Side-chain changes in a minibinder for an actinomycete protein

The starting design is a 70-residue minibinder that sets one helix and one strand against its target, an aminoglycoside phosphotransferase domain-containing protein from Actinomycetes. All structures and binding effects described here are computed, not measured.

Target sequence: MMNPNWRLETDRGGFALKQIVDVTLPKARRSLSVLGILSAEGLPVCAPRLVGTDPVAEIDGRGYCVLEWAEGAHRSGTSLDQGEAHGLGVLVGRIHMALASPRAGLDRPEEASRAKVTTPEAALEEADRFLDVITALDEDAPFDVDARRRLRRRKVLIDAHAGRRPADEVPVGPAGWTHGDLQPLNLLWRAGEVTAVLDWDRLAVRPYAEEVVRTAQVQFTTDGGRLDLHNVSAFVAGYRTIIAISDEALGDAVQRLWWKRMTDFWQLQWHYDKADHGPDALWVSGERLLEWWSERLDEVQDAFQAS

Starting design: MVKSVDEVFSEEEKKHFEKVMVIFFNLFGGSPEKMEIEDYVITAREKDGELVIEFMTYADYLKEKARREQ

A model of the two together, with the target as the first chain:
């Protein structure tokens, strides 16, 4: 469910009025309070206006917040030049540093970070389940024909690469508070710089390398299903000007993201299990990336580690 | 064809958004002038010491804005 969002015009400028429907109000208050602190530290975020001391107003059982309006436009990460990719890396590093500051008021859970590693057997079973679903539908829709072919190919890839999966569920390297969703639609740009980082509802403790690698993947995957390794390297170099992160941590995160992609079928779960065809384009592009990446495991590793 | 204000905003919804506008008027010290909701606008202004909240289509808002600026 999307949060309704309206523009509020005032003699002090424009603001975004949002109705909070996708998270609990206590969770929203936490992330909104953090935004105020990040804004005060000069990070490009939309600070909440306070109602008294509260970033949330409850009106007739509905929760609302008002955020500063950010100017700028979304950009595809593949449209960034290497200087812009480097600058984005610097920004992600500054975000991690600011969230780790005592001023942010964020506590860390006692539990160690864990990352699920799906077995090859479980992934093969899920692929077979979808092949059975497609056969039972017996419709020969273009999506079904293509999905059957790609599922068969995916099973071959799983078998061929099972030995390269992560050895355990314990990520390498430091963990801390992260944004959790630094995809192109959550960034606004103007004149080659990020003017706003949006949608902080995924704020959580994660390995830093996980956010670095996932951000690079979602930003720099081309329409053709390849990763722009020059922008990857520039992005990581930018991040490393702020946060010292080891080659071992990055390599681990790359391996874990790749295996997650190898064993995940979420686009088909939406299509066939939820009858929601919205993610259909992401199935094809995801499969292309996975095939390209699996042929270039060491090259992709090197790009993340070569800074 | 844009639906009329009365087709989109029930009396309950109008009262709700009036409360929203009043709270945000107080937050900004009398600053809010309008809130845009797709094809509709909710405006707030002071008239005779009272806060007047109006609901209109965006098209009607633009006509009124043009008239005032002449």
């Amino acid at each position: 469910m999307m949060n309704p969002n309206w523009r509020l015009e005032t003699d002090r400028g424009g603001f975004a009025l949002k109705q909070i429907v996708d998270v609990t109000l206590p969770k929203a208050r936490r992330s909104l309070s953090v935004l105020g602190i990040l804004s005060a530290e000069g990070l490009p975020v939309c600070a909440p206006r306070l109602v008294g001391t509260d970033p949330v107003a409850e009106i007739d059982g509905r929760g609302y917040c008002v955020l500063e309006w950010a100017e700028g436009a979304h950009r595809s990460g593949t449209s960034l030049d290497q200087g812009e990719a480097h600058g984005l890396g610097v920004l992600v590093g500054r975000i991690h540093m600011a969230l780790a500051s005592p001023r942010a008021g964020l506590d860390r859970p006692e539990e160690a970070s864990r990352a699920k590693v799906t077995t090859p057997e479980a992934a093969l079973e899920e692929a077979d389940r979808f092949l059975d679903v497609i056969t039972a539908l017996d419709e020969d829709a273009p999506f079904d024909v293509d999905a059957r072919r790609r599922l068969r190919r995916r099973k071959v890839l799983i078998d061929a690469h099972a030995g390269r999966r992560p050895a355990d569920e314990v990520p390498v390297g430091p963990a801390g508070w992260t944004h959790g969703d630094l995809q192109p639609l959550n960034l606004l740009w103007r004149a080659g710089e990020v003017t706003a980082v949006l949608d902080w509802d995924r704020l959580a403790v994660r390995p830093y390398a996980e956010e670095v690698v996932r951000t690079a993947q979602v930003q720099f995957t081309t329409d053709g299903g390849r990763l722009d390794l020059h922008n990857v390297s520039a992005f990581v170099a930018g991040y490393r000007t702020i946060i010292a992160i080891s080659d071992e941590a990055l390599g681990d995160a790359v391996q874990r993201l790749w295996w997650k992609r190898m064993t995940d079928f979420w686009q088909l779960q939406w299509h066939y299990d939820k009858a929601d065809h919205g993610p259909d384009a992401l199935w094809v592009s995801g499969e292309r990336l996975l095939e390209w990446w699996s042929e270039r495991l060491d090259e992709v590793q090197d790009a993340f580690q070569a800074s | 064809m844009v639906k009329s204000v009365d087709e989109v905003f029930s009396e309950e919804e109008k009262k709700h958004f009036e409360k929203v506008m009043v709270i945000f008027f107080n937050l900004f010290g009398g600053s809010p002038e309008k809130m845009e909701i797709e094809d509709y606008v909710i405006t707030a202004r002071e008239k005779d010491g009272e806060l007047v909240i109006e609901f209109m289509t965006y098209a009607d808002y633009l006509k009124e804005k043009a008239r005032r600026e002449q």

Along the binder's first helix, E13, H16 and K19 meet the region around target D60 and R62, while V20, I23, F24, L27 and F28 cover a largely nonpolar face of the target's strands. The binder's first strand pairs with the target backbone at R7 and E9.

Each trial is compared with the parent sequence, the best design so far. Changes carry forward only when they improve predicted binding.

Q: In trial 1, what follows from changing H to D at position 16 and I to V at position 37?

A: The variant is predicted to bind more weakly. In the parent sequence, helix residue H16 lies against target I59, D60, R62 and Y64, hydrogen bonding to D60 and Y64, while strand residue I37 touches target W6. The variant cannot be placed reliably, so its contacts are unknown. Losing the histidine is a plausible cause, but the changes are not separated.

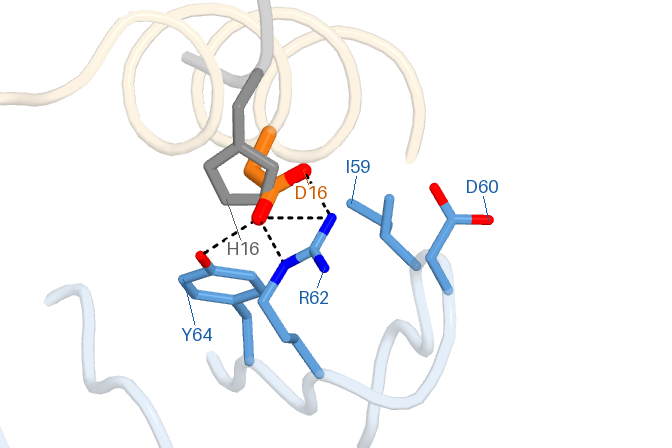
H to D at position 16, with the old side chain gray, the new one orange, and target I59, D60, R62 and Y64 blue. In every panel, a dashed line is a polar contact in that particular model; the text counts only contacts that most of the models share.

Q: What does E to V at position 33 do in trial 2?

A: This design is predicted to bind more tightly and becomes the parent sequence. The strand position trades a backbone hydrogen bond with target E9 for packing against target L8 and T10. Valine favors strands and offers nonpolar surface, which may outweigh that bond and the lost contacts of binder P32 with target T10 and binder M35 with target W6.

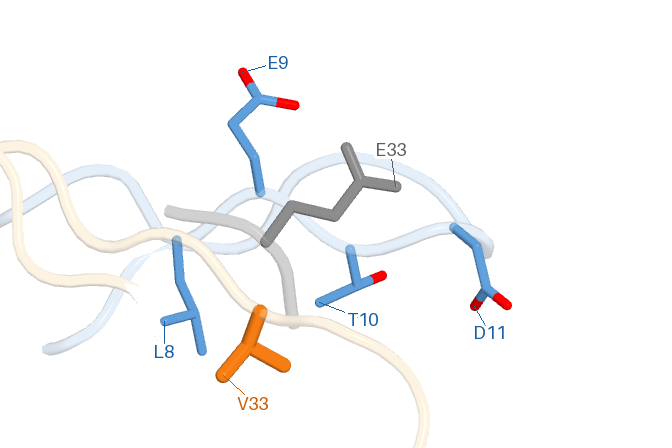
E to V at position 33, beside target L8, E9, T10 and D11.

Q: Trial 3 changes K to R at position 34 and I to L at position 37. How does it fare?

A: Predicted binding is about the same. Both strand changes preserve the chemistry: R34 keeps the backbone bond and packing with target E9, and L37 still rests on target W6.

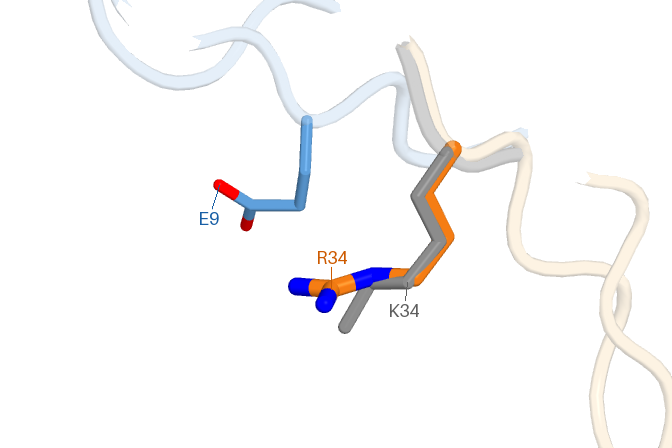
K to R at position 34, beside target E9.

Q: What about K to N at position 19 with E to I at position 36, in trial 4?

A: The pair is predicted to bind about as tightly as the parent sequence. On the helix, a salt bridge to target D60 becomes a hydrogen bond. On the strand, I36 removes a negative charge near target E9 and packs against target R7. A loss and a gain may cancel, or both may be minor.

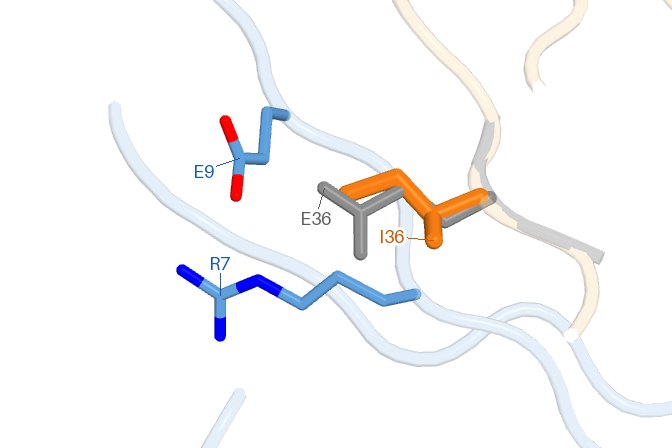
E to I at position 36, beside target R7 and E9.

Q: Trial 5 changes F to W at position 28 and K to A at position 34. What happens?

A: Predicted binding holds level. The larger helix ring keeps target T10, F15 and R49, leaves L8, and adds packing with R12 and V66. Binder A34 stops packing against target E9 but retains the backbone bond, which needs no long side chain.

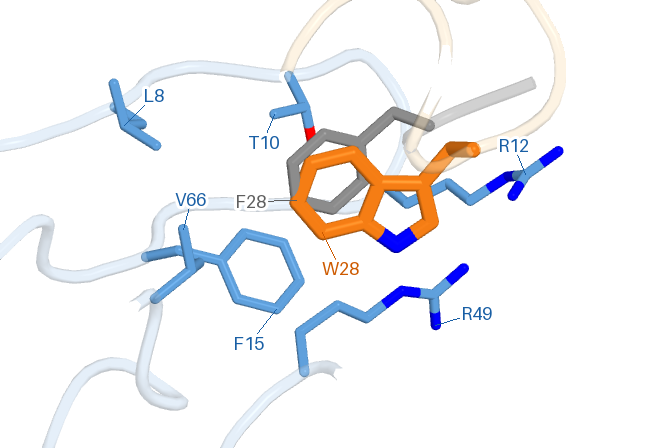
F to W at position 28, among target L8, T10, R12, F15, R49 and V66.

Q: How do H to Y at position 16 and K to M at position 34 compare in trial 6?

A: The variant is predicted to bind much more weakly. Y16 keeps target R62 and Y64 but loses I59 and D60, and binder E13, K19 and V20 also lose contacts. M34 meets target E9 just as lysine does, so suspicion falls on position 16, where tyrosine may fit the histidine's site poorly.

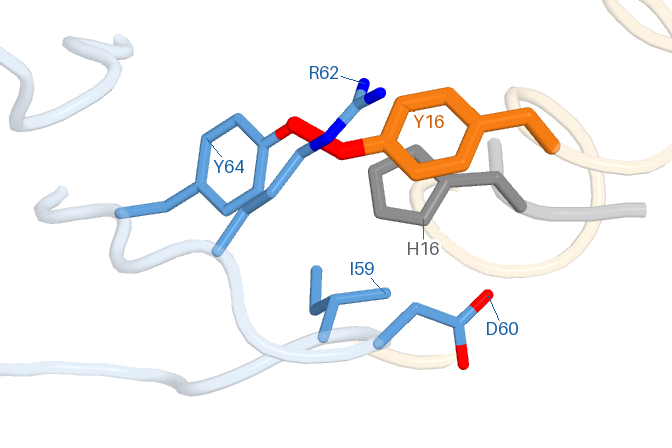
H to Y at position 16, among target I59, D60, R62 and Y64.

Q: In trial 7, what is the effect of E to Y at position 13?

A: Binding is predicted to stay much the same. The helix gives up its salt bridge to target R62, and tyrosine finds no lasting partner. The bridge seems dispensable, although new contacts from binder F17 and M35 to target W6 could compensate.

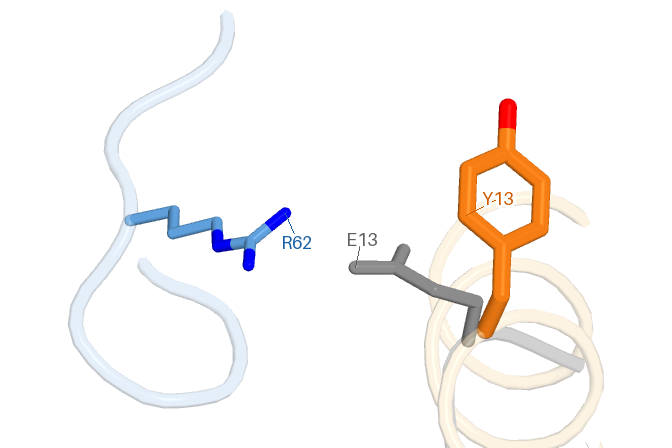
E to Y at position 13, with target R62.

Q: Trial 8 changes K to H at position 34. What results?

A: Predicted binding is essentially unchanged. Histidine preserves the backbone bond and packing with target E9, suggesting that lysine's positive charge adds little here.

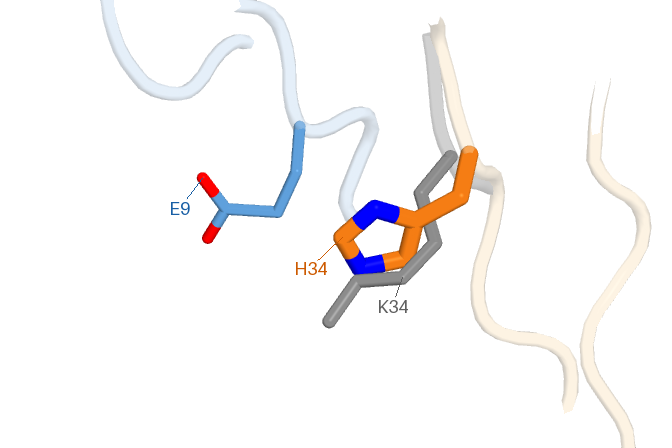
K to H at position 34, beside target E9.

Q: What comes of K to V at position 34 and E to H at position 36 in trial 9?

A: The design is predicted to bind more tightly, and both changes enter the parent sequence. The backbone bonds to target E9 and R7 persist. Where E36 places like charge near target E9, H36 hydrogen bonds to it and packs against both E9 and R7. Binder Y61, on the second helix, also gains a bond to target E9. Less repulsion, added packing and valine's strand preference may all help, and neither change can take sole credit.

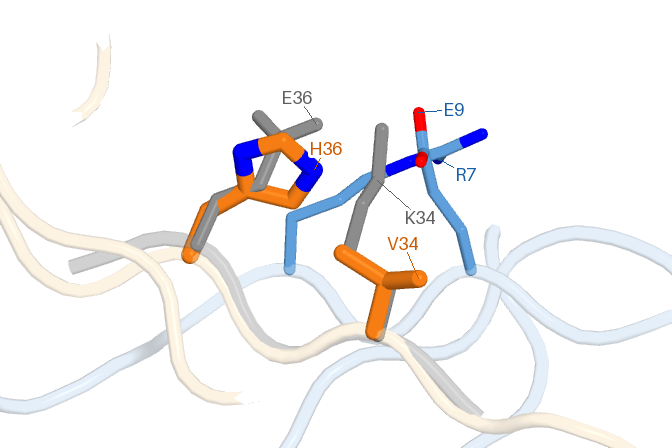
E to H at position 36 and K to V at position 34, beside target R7 and E9.

Q: How does S to G at position 31 fare in trial 10?

A: It is predicted to bind about equally well. Serine in this loop hydrogen bonds to target D11, which glycine only grazes. That bond may matter little, or a new backbone bond between binder F28 and target R12 may offset it.

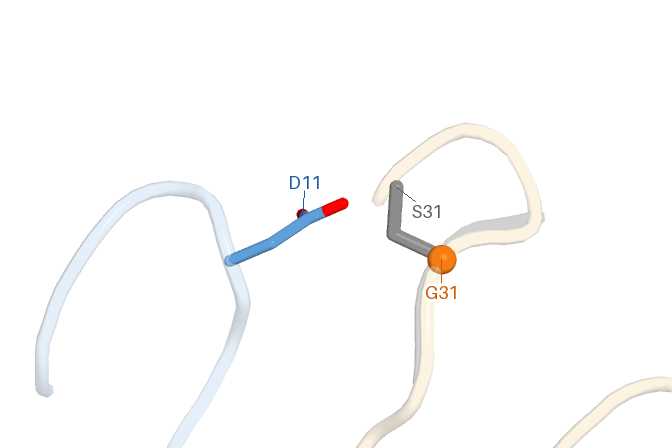
S to G at position 31, near target D11.

Q: Trial 11 changes H to W at position 16. What happens?

A: This variant is predicted to bind much more weakly. Tryptophan touches target W6 and Y64 but loses the hydrogen bonds and the packing with target I59, D60 and R62. Binder K19 and V20 lose packing too. This single change isolates position 16 and suggests that histidine's compact, polar ring fits in a way the bulkier ring cannot.

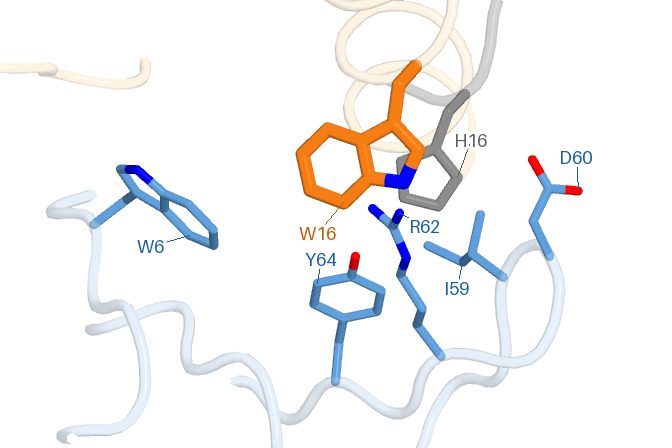
H to W at position 16, with target W6, I59, D60, R62 and Y64.

Q: What does K to R at position 19 do in trial 12?

A: Predicted binding stays comparable. Arginine keeps the salt bridge to target D60 without lysine's packing against target I59 and D60, so either positive side chain appears to serve.

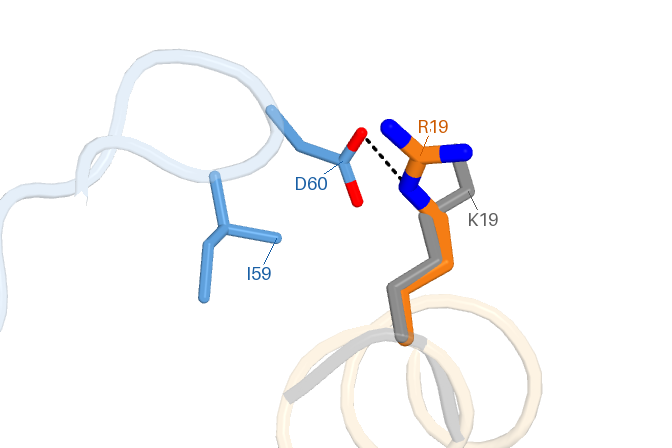
K to R at position 19, beside target I59 and D60.

Q: In trial 13, what follows from H to F at position 36?

A: The variant is predicted to bind about as tightly. Phenylalanine keeps the backbone bond to target R7 and packs against R7 and E9, while the hydrogen bonds from binder positions 36 and 61 to target E9 disappear. A ring without negative charge may count for more than those bonds.

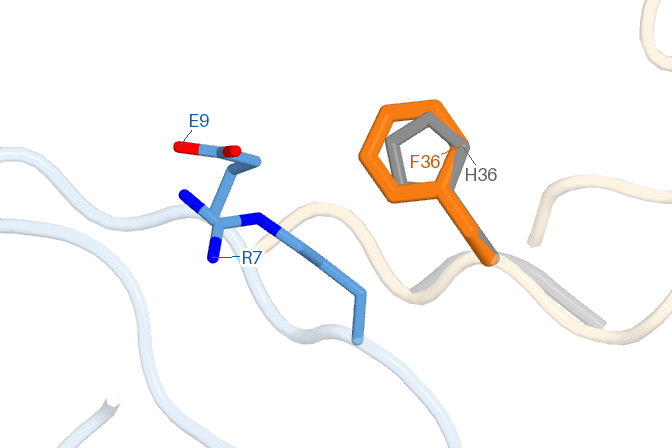
H to F at position 36, beside target R7 and E9.

Q: Trial 14 combines I to K at position 23 with M to Q at position 35. How does it compare?

A: Little changes in predicted binding. On the helix, K23 keeps target I59 and exchanges V51 for A57. On the strand, Q35 touches target L8 and L17 as methionine does. The carbon stems of these polar side chains probably supply enough packing.

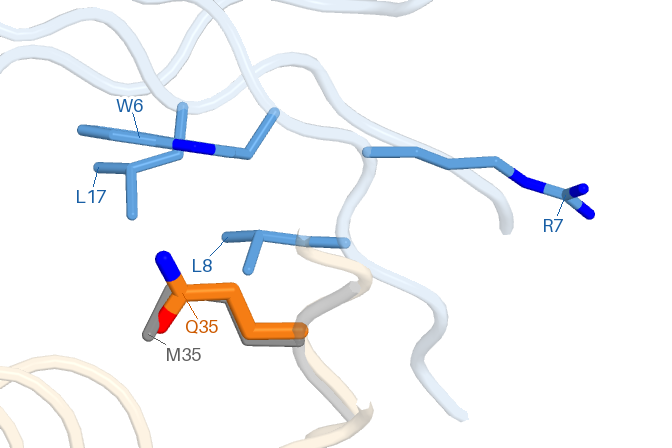
M to Q at position 35, with target W6, R7, L8 and L17.

Q: What about H to I at position 16 with V to F at position 20, in trial 15?

A: The pair is predicted to bind much more weakly. I16 loses all the histidine's partners and touches target M2 instead. F20 keeps target I59 and Y64 and adds L17. Isoleucine's side chain cannot hydrogen bond, which points to position 16 again, though crowding by the larger F20 cannot be excluded.

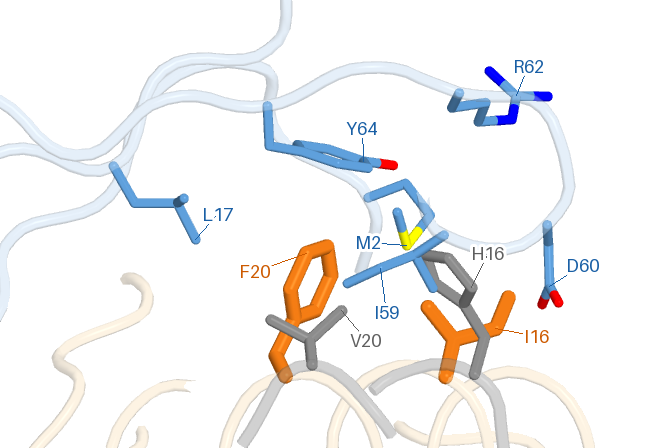
H to I at position 16 and V to F at position 20, with target M2, L17, I59, D60, R62 and Y64.

Q: Trial 16 changes V to L at position 34. What results?

A: Binding is predicted to remain similar. Leucine keeps the backbone bond to target E9 and adds packing there, while binder Y61 loses its bond to that residue. Backbone pairing again seems to be this position's main role.

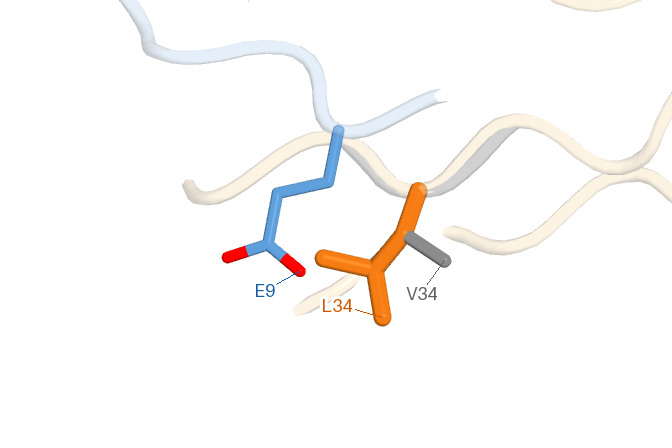
V to L at position 34, beside target E9.

Q: How do I to F at position 23 and F to L at position 24 fare in trial 17?

A: The design is predicted to bind more tightly, and both changes are kept. F23 retains target V51 and I59 and reaches A57 as well. L24 keeps target L17 and exchanges V66 for L8. Moving the ring one place along the helix may match this nonpolar surface better, though the separate contributions are unknown.

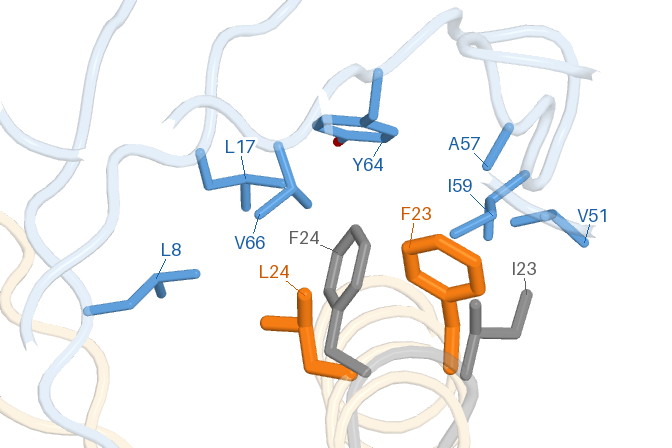
I to F at position 23 and F to L at position 24, among target L8, L17, V51, A57, I59, Y64 and V66.

The best design overall carries F23, L24, V33, V34 and H36, and is predicted to bind much more tightly than the start, with a confidently modelled interface.

Final design: MVKSVDEVFSEEEKKHFEKVMVFLFNLFGGSPVVMHIEDYVITAREKDGELVIEFMTYADYLKEKARREQ

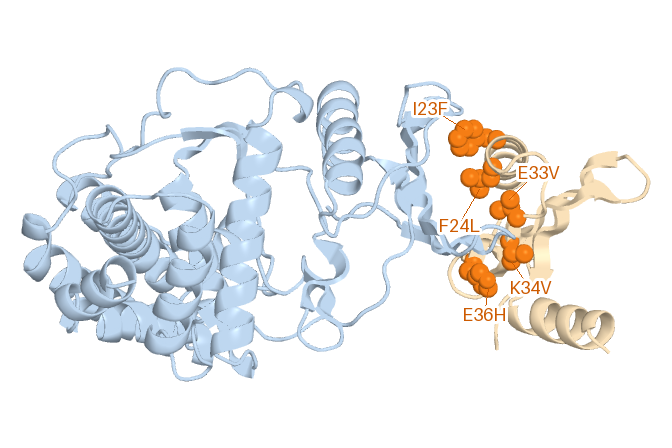
The final complex, with the target pale blue, the binder pale orange, and side chains that differ from the start as orange spheres.

The predictions favor a binder with histidine at position 16, hydrogen bonded to target D60 and Y64. Along the same helix, they favor nonpolar cover from V20, F23, L24, L27 and a large aromatic residue at 28. On the strand, they favor backbone pairing with target R7 and E9, valine at 33, and valine or leucine at 34 together with histidine or phenylalanine at 36. Binder positions 13, 19 and 31 appear more forgiving. The things to avoid are glutamate at 33 or 36, near target E9, and above all replacing H16, since every variant that does so is predicted to bind more weakly.